# Tuning a nanobody against a bacterial metal-binding protein

The target is a metal-binding protein from Pseudomonadota, or possibly one domain of it. The site spans two helical stretches and nearby loops and strands, mixing nonpolar side chains with charged ones.

Target sequence: MSRQWTLLGADGQPFLSDRPGSLGGHRRSHIYGRLDCPVALRLIAKGHDLRRNRVFFLDEVSACAAGYRPCARCLPEAYKRWKADLGDMD

Starting nanobody: QVQLVESGGGLVQAGGSLRLSCAASGSIRGINAMGWYRQAPGKERELVAAIIRFNPSTYYADSVKGRFTISRDNAKNTVYLQMNSLKPEDTAVYYCAAQKAGSPSAYWGQGTQVTVSS

Predicted complex (target, then binder):
Amino acid sequence: MSRQWTLLGADGQPFLSDRPGSLGGHRRSHIYGRLDCPVALRLIAKGHDLRRNRVFFLDEVSACAAGYRPCARCLPEAYKRWKADLGDMD
Amino acid sequence: QVQLVESGGGLVQAGGSLRLSCAASGSIRGINAMGWYRQAPGKERELVAAIIRFNPSTYYADSVKGRFTISRDNAKNTVYLQMNSLKPEDTAVYYCAAQKAGSPSAYWGQGTQVTVSS
């Protein structure tokens, strides 16, 4: 039996995947980022709440469709595009 | 309040094509992604395709890969679903959905019927 991981899908619902997630997210802040994001790792080390509220996505479209936005620190290019697009909708 | 207006549905023979459109209006600031779901009678709603507004990232369900193409026109706040090589199993009500960053739920259109006859 292959290992499975619980990921969050583009519809915001958990599902079982044969692949591990490529992105991490914080369920309460709705920010997604790299698995090795230093901000996320530091917050996990500081408290149980972030550790218990960490979610994982296969890809960026899944994270965005689930209502998450890119982390400014570990995904600066995606964040800049997200921010610019936000301003253009004004 | 986001309003989503779908168009382009209808009746088509198997092997044919249809192009769905979904225009977003109202309080659209913060929409990160838009997409299409479909629901056939007696089945659960399934995500068909999705696209991000700020990156060229797309998702397709396995059942439609190679046949359907999602695209966007951000200036018009509109997404399109080009549906080629249609099959009877594609028959469903197709719903446009839009997701804002930080919102717990998506906004939904009223749906448009797509019927593919054999």
């Amino acid at each position: 039996m292959s290992r499975q991981w619980t990921l969050l899908g583009a519809d915001g619902q958990p599902f079982l995947s044969d692949r591990p997630g490529s992105l991490g997210g914080h369920r309460r802040s709705h920010i997604y980022g790299r698995l090795d994001c230093p901000v996320a790792l530091r917050l996990i080390a500081k408290g149980h709440d972030l550790r218990r509220n960490r979610v994982f996505f296969l890809d960026e479209v899944s994270a965005c469709a689930a209502g998450y936005r890119p982390c400014a620190r570990c995904l600066p290019e995606a964040y800049k595009r997200w921010k610019a697009d936000l301003g253009d909708m004004d | 309040q986001v309003q989503l207006v779908e168009s382009g549905g209808g009746l088509v023979q198997a092997g044919g094509s249809l192009r769905l459109s979904c225009a977003a209006s109202g309080s659209i600031r913060g929409i990160n992604a838009m997409g299409w779901y479909r629901q056939a009678p007696g089945k659960e709603r399934e995500l068909v395709a999705a696209i991000i507004r700020f990156n060229p990232s797309t998702y397709y369900a396995d059942s439609v890969k190679g046949r359907f193409t999602i695209s966007r026109d951000n200036a018009k706040n509109t997404v399109y679903l080009q549906m080629n090589s249609l099959k009877p199993e594609d028959t469903a009500v197709y719903y446009c959905a839009a997701q804002k960053a930080g919102s717990p739920s998506a906004y939904w259109g009223q749906g448009t019927q797509v019927t593919v006859s054999s």

Every structure and effect on binding here is a computed prediction, presumably a reasonable guess, and none is measured. Numbering runs sequentially along each chain, with no antibody scheme.

The nanobody binds mainly through its three variable loops. CDR1 reaches target Trp82 and Asp90, CDR2 spans the helices carrying Cys64 and Asp85, and CDR3 lies by target Gly67. Each candidate is made from the working design, the best so far, and compared with it. Mutations carry forward only when the candidate improves on it.

1. Is Ile31Val in CDR1 better, worse or a tie? Worse, the prediction says. Ile31 only grazes target Asp85 and Met89, and the shorter valine grazes just Asp85. Binder Arg53 loses its packing against both, and binder Phe54 loses Asp85, so isoleucine may help position its neighbours.

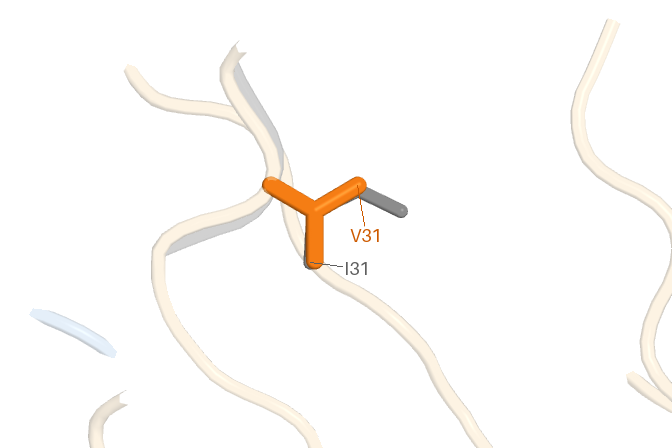
Ile31Val, with the old side chain gray and the new one orange; target residues, blue in close-ups, are too distant to be drawn here. Each close-up shows one of several predicted models, with close polar atoms joined by dashes; only those that persist from model to model count as bonds in the text.

2. Which way does binding move with Gly30Gln in CDR1 and Arg53Tyr in CDR2? Sharply downward, as computed. Gly30 lightly touches target Leu86 and Met89, while Arg53 rests against Met89 and forms a salt bridge with Asp85. The candidate cannot be placed reliably on the target. Tyrosine cannot supply arginine's positive charge, but either mutation could be responsible.

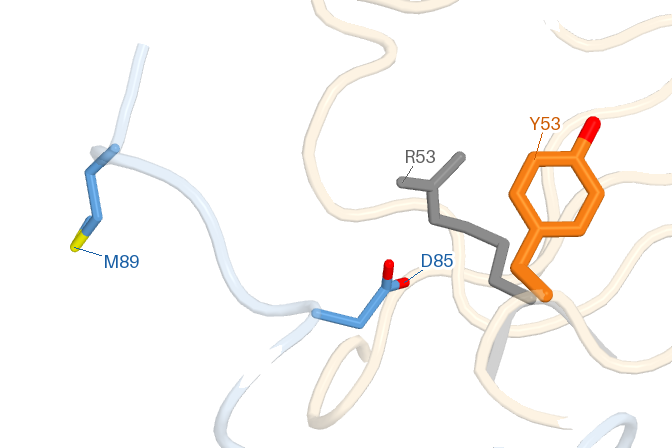
Arg53Tyr with target Asp85 and Met89.

3. With Ile31Phe, is binding tightened or loosened? Loosened, by the look of the prediction. The larger ring only skims target Asp85. Elsewhere, binder Asn32, Leu47 and Ser57 gain packing, while binder Ala33, Tyr37 and Arg53 lose some. As with valine, Arg53 gives up target Met89, again suggesting that isoleucine's shape supports the surrounding interface.

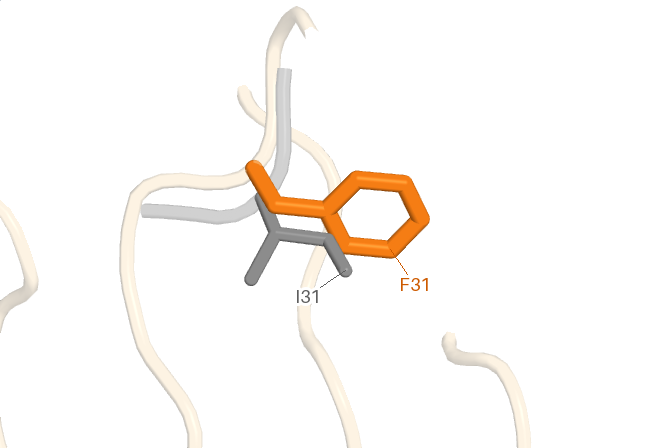
Ile31Phe, with no target residue near enough to draw.

4. What do Arg53Asn in CDR2 and Gly102His in CDR3 do to affinity? They are predicted to reduce it. The short, neutral asparagine loses the salt bridge and hardly reaches target Asp85. Histidine keeps the backbone hydrogen bond to target Gly67, adds one to the backbone of target Ser29 and leans on target His30. The lost charge pair may outweigh these additions, though the mutations are not separated here.

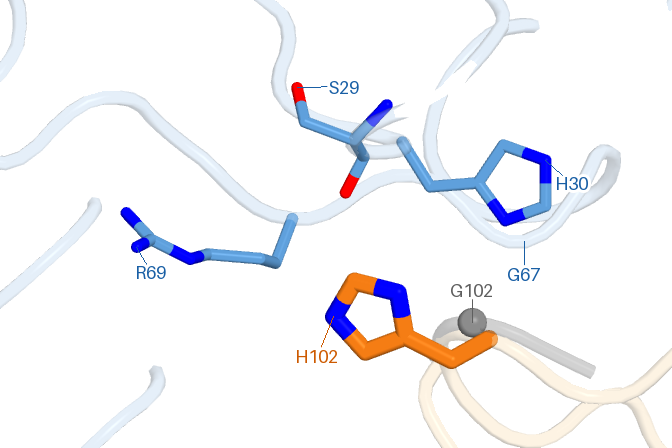
Gly102His with target Ser29, His30, Gly67 and Arg69.

5. Gain, loss or no change from Asn55Ser in CDR2? A predicted gain, and Ser55 joins the working design. Asparagine hydrogen-bonds to target Glu60 and Arg81, whereas serine keeps only Glu60. However, the backbone of binder Phe54 now bonds to Arg81, and binder Ile28 meets target Met89. The smaller polar side chain may let the loop settle more comfortably.

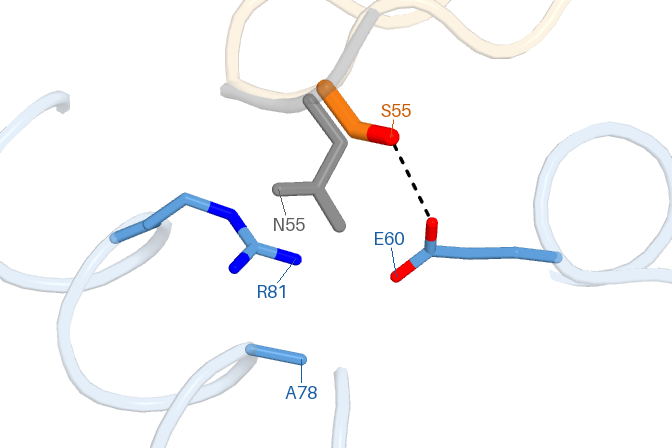
Asn55Ser with target Glu60, Ala78 and Arg81.

6. Does Ala50Glu in CDR2 come out better, worse or level? Far worse in the model. Alanine sits just within reach of target Val61 and Ala65, and the glutamate candidate has no dependable bound structure. A longer, charged side chain probably fits poorly beside this nonpolar patch, where it would shed water with little compensation.

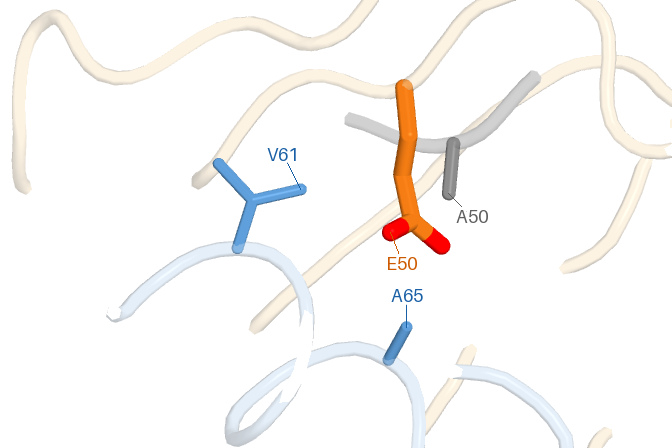
Ala50Glu with target Val61 and Ala65.

7. In which direction do Phe54Leu in CDR2 and Gly102Ser in CDR3 take binding? Steeply down, by prediction. Phe54 nestles among target Cys64, Pro70, Arg81, Trp82 and Asp85, and Gly102 bonds to the backbone of target Gly67. The new contacts are too uncertain to read. Leucine may fill that hollow less well than a flat aromatic ring, although serine could also contribute.

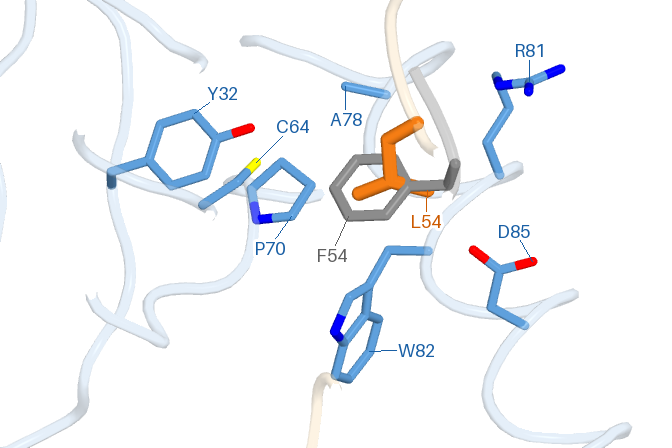
Phe54Leu amid target residues including Cys64, Pro70, Arg81, Trp82 and Asp85.

8. Does Ala101Val in CDR3 tighten or loosen binding? It tightens it, as modelled, so Val101 is carried forward alongside Ser55. Alanine lies against target Arg69, and valine keeps that contact while also reaching target Trp82. Its extra methyl groups plausibly cover more nonpolar surface.

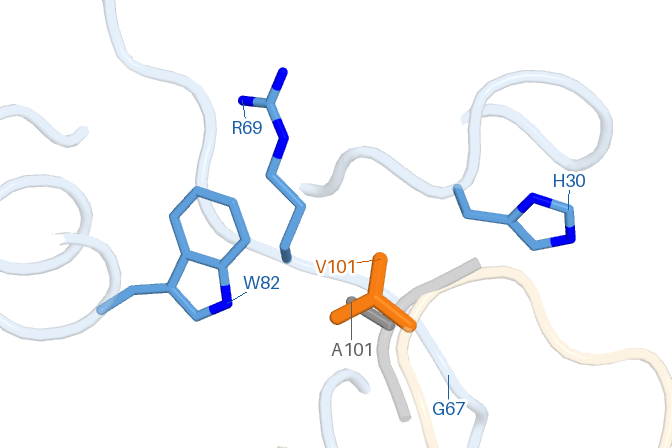
Ala101Val with target His30, Gly67, Arg69 and Trp82.

9. What happens to affinity with Ile52Arg in CDR2? It is expected to fall a long way. Isoleucine fits against target Glu60, Val61 and Cys64, and no trustworthy complex emerges with arginine. Although Glu60 offers an opposite charge, this spot on the helix probably lacks room for such a long side chain.

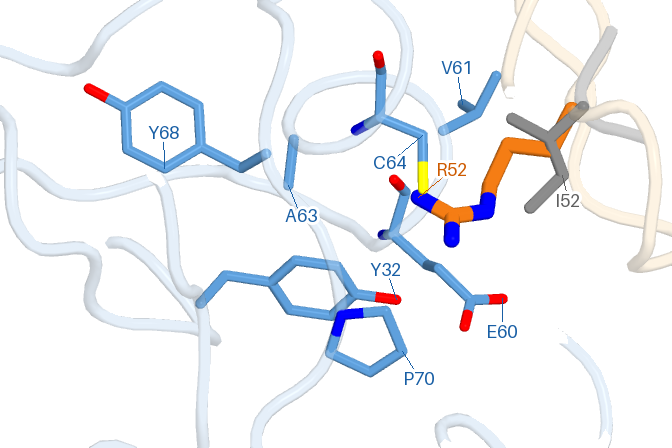
Ile52Arg laid onto the earlier design's pose, with target residues including Glu60, Val61 and Cys64.

10. Do Gly30Arg and Ile31Gly in CDR1 bring a gain, a loss or no change? A large computed loss. The original residues only brush the target around Asp85, Leu86 and Met89, and the candidate's placement is uncertain, so contacts explain little. Moving a flexible glycine along the loop while removing isoleucine may alter the loop's shape.

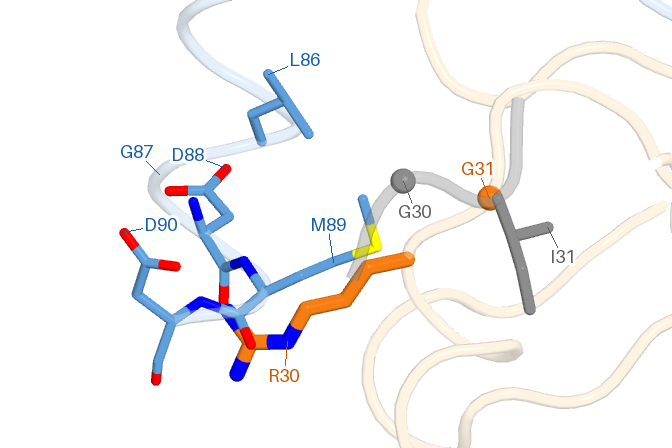
Gly30Arg and Ile31Gly laid onto the earlier design's pose, with target Leu86 through Asp90.

11. Better, worse or a tie for Arg53Tyr with Gly102Glu? Far worse, according to the prediction. There is no reliable bound arrangement to inspect. Tyrosine removes the charge that pairs with target Asp85, and glutamate adds bulk and charge where the binder's backbone meets target Gly67. Either or both could matter.

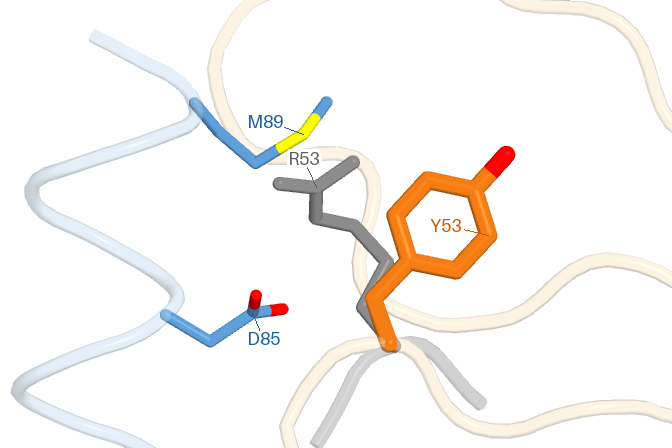
Arg53Tyr beside target Asp85 and Met89.

12. Does binding go up or down with Ile52Thr and Gly102Ser? Far down, as computed. Threonine still contacts target Glu60, Val61 and Cys64, while serine keeps the bond to target Gly67 and adds one to target His30. Binder Ile28 loses target Met89, but other packing appears, so the contacts do not explain the drop. A more polar residue at 52 or the loss of glycine's flexibility at 102 might.

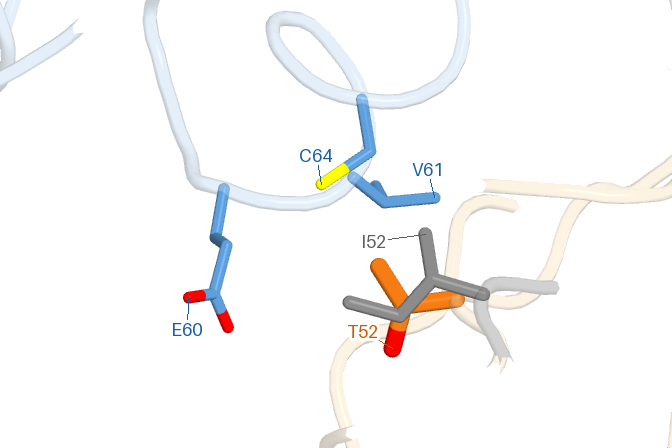
Ile52Thr with target Glu60, Val61 and Cys64.

13. Is the hold on the target tighter or looser with Gly30Leu? Looser, going by the model. Where glycine scarcely meets the target, leucine presses against its Trp82 and Leu86. But binder Arg29 and Arg53 lose packing with target Asp90 and Asp85 respectively, and binder Phe54 loses its backbone bond to target Arg81. The added bulk seems to unsettle existing contacts.

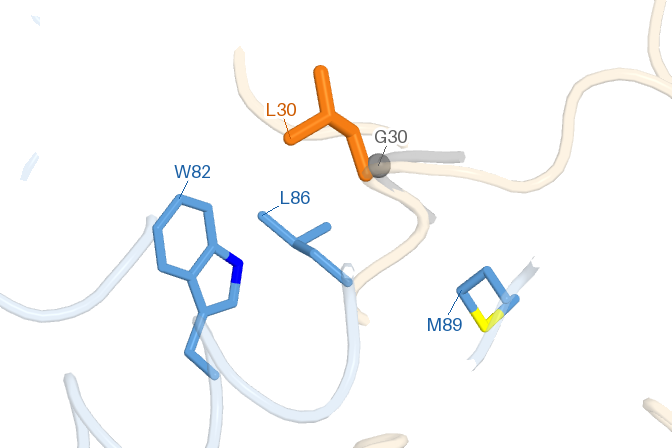
Gly30Leu with target Trp82, Leu86 and Met89.

14. What does Asn32Arg in CDR1 do to affinity? It greatly reduces the predicted affinity. Asparagine hydrogen-bonds to target Trp82 and the backbone of target Tyr68, while the arginine candidate finds no convincing fit. Arginine may be too long for this space, and its charge may sit badly near target Arg69.

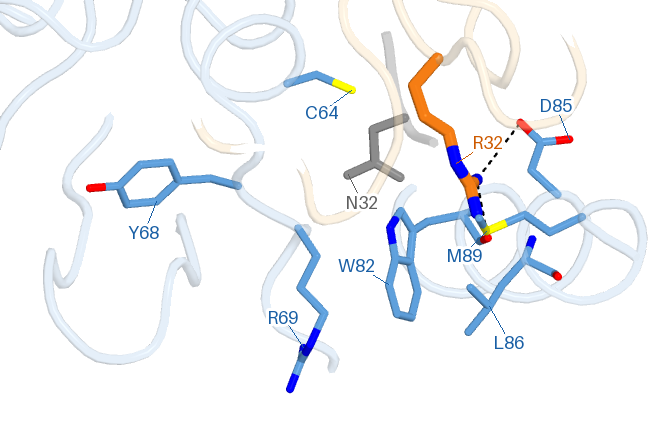
Asn32Arg with target residues including Cys64, Tyr68, Arg69 and Trp82.

15. Gain, loss or no change from Arg53Asn alone? A predicted loss. The salt bridge to target Asp85 disappears, leaving only glancing contact with Asp85 and Met89. Binder Ile28 also loses Met89, and binder Ser55 loses its bond to target Glu60. This single mutation supports the idea that arginine's reach and charge are useful here.

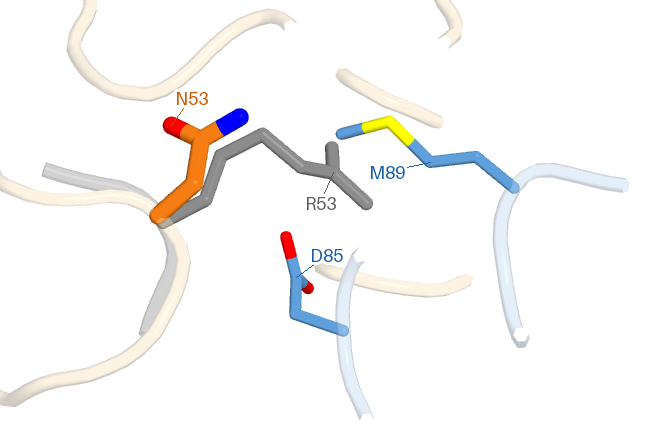
Arg53Asn with target Asp85 and Met89.

16. Is Asn32Ile in CDR1 with Val101Gln in CDR3 better, worse or a tie? Better, as predicted, and both enter the working design. Isoleucine trades asparagine's hydrogen bonds for packing against target Cys64, Arg69 and Trp82. Glutamine gives up Trp82, keeps Arg69 and bonds to the backbone of target His30. Binder Ala33 loses Cys64, and binder Phe54 loses its backbone bond to target Arg81. The two positions appear to swap polar and nonpolar roles, but neither mutation can be credited alone.

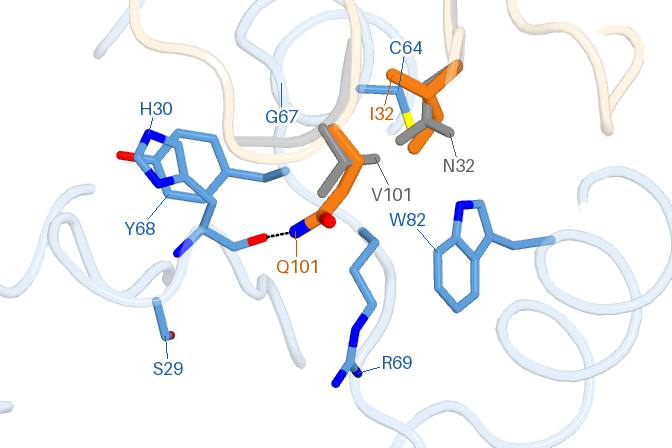
Asn32Ile and Val101Gln with target residues including His30, Cys64, Arg69 and Trp82.

The best design overall carries Asn32Ile, Asn55Ser and Ala101Gln, the last reached by way of valine. It is predicted to bind far better than the starting nanobody.

Final sequence: QVQLVESGGGLVQAGGSLRLSCAASGSIRGIIAMGWYRQAPGKERELVAAIIRFSPSTYYADSVKGRFTISRDNAKNTVYLQMNSLKPEDTAVYYCAAQKQGSPSAYWGQGTQVTVSS

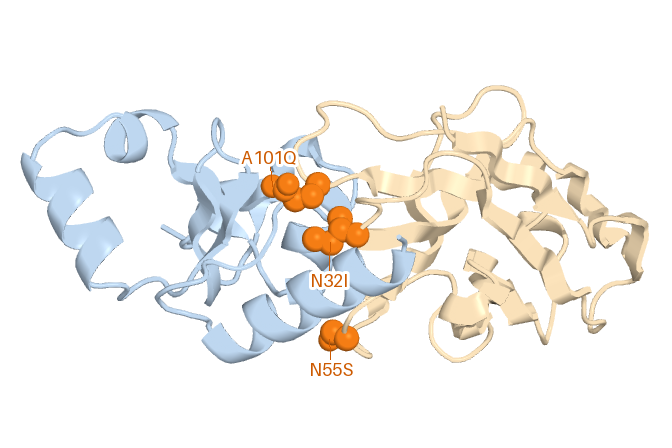
The whole final complex, with the target pale blue, the binder pale orange and side chains that differ from the start as orange spheres.

So what does this target want? The predictions favor a nonpolar centre, with binder Ile52 against target Val61 and Cys64, and aromatic Phe54 and branched Ile32 against target Cys64 and Trp82. Around it they favor polar partners: binder Arg53 for target Asp85, a small serine at 55 for target Glu60, and, together with Ile32, Gln101 for the backbone of target His30. Binder Arg29 pairs with target Asp90 and binder Gln99 covers target Ala65 to Gly67, though neither position is varied.

The predictions argue against arginine at binder positions 32 and 52, glutamate at 50, and removing the charge at 53. They also favor keeping binder Gly30 and Ile31 despite their faint contacts, and probably Gly102, which is only ever changed alongside another residue. Extra contacts at these positions appear to be no substitute for preserving the central packing and the salt bridge to target Asp85.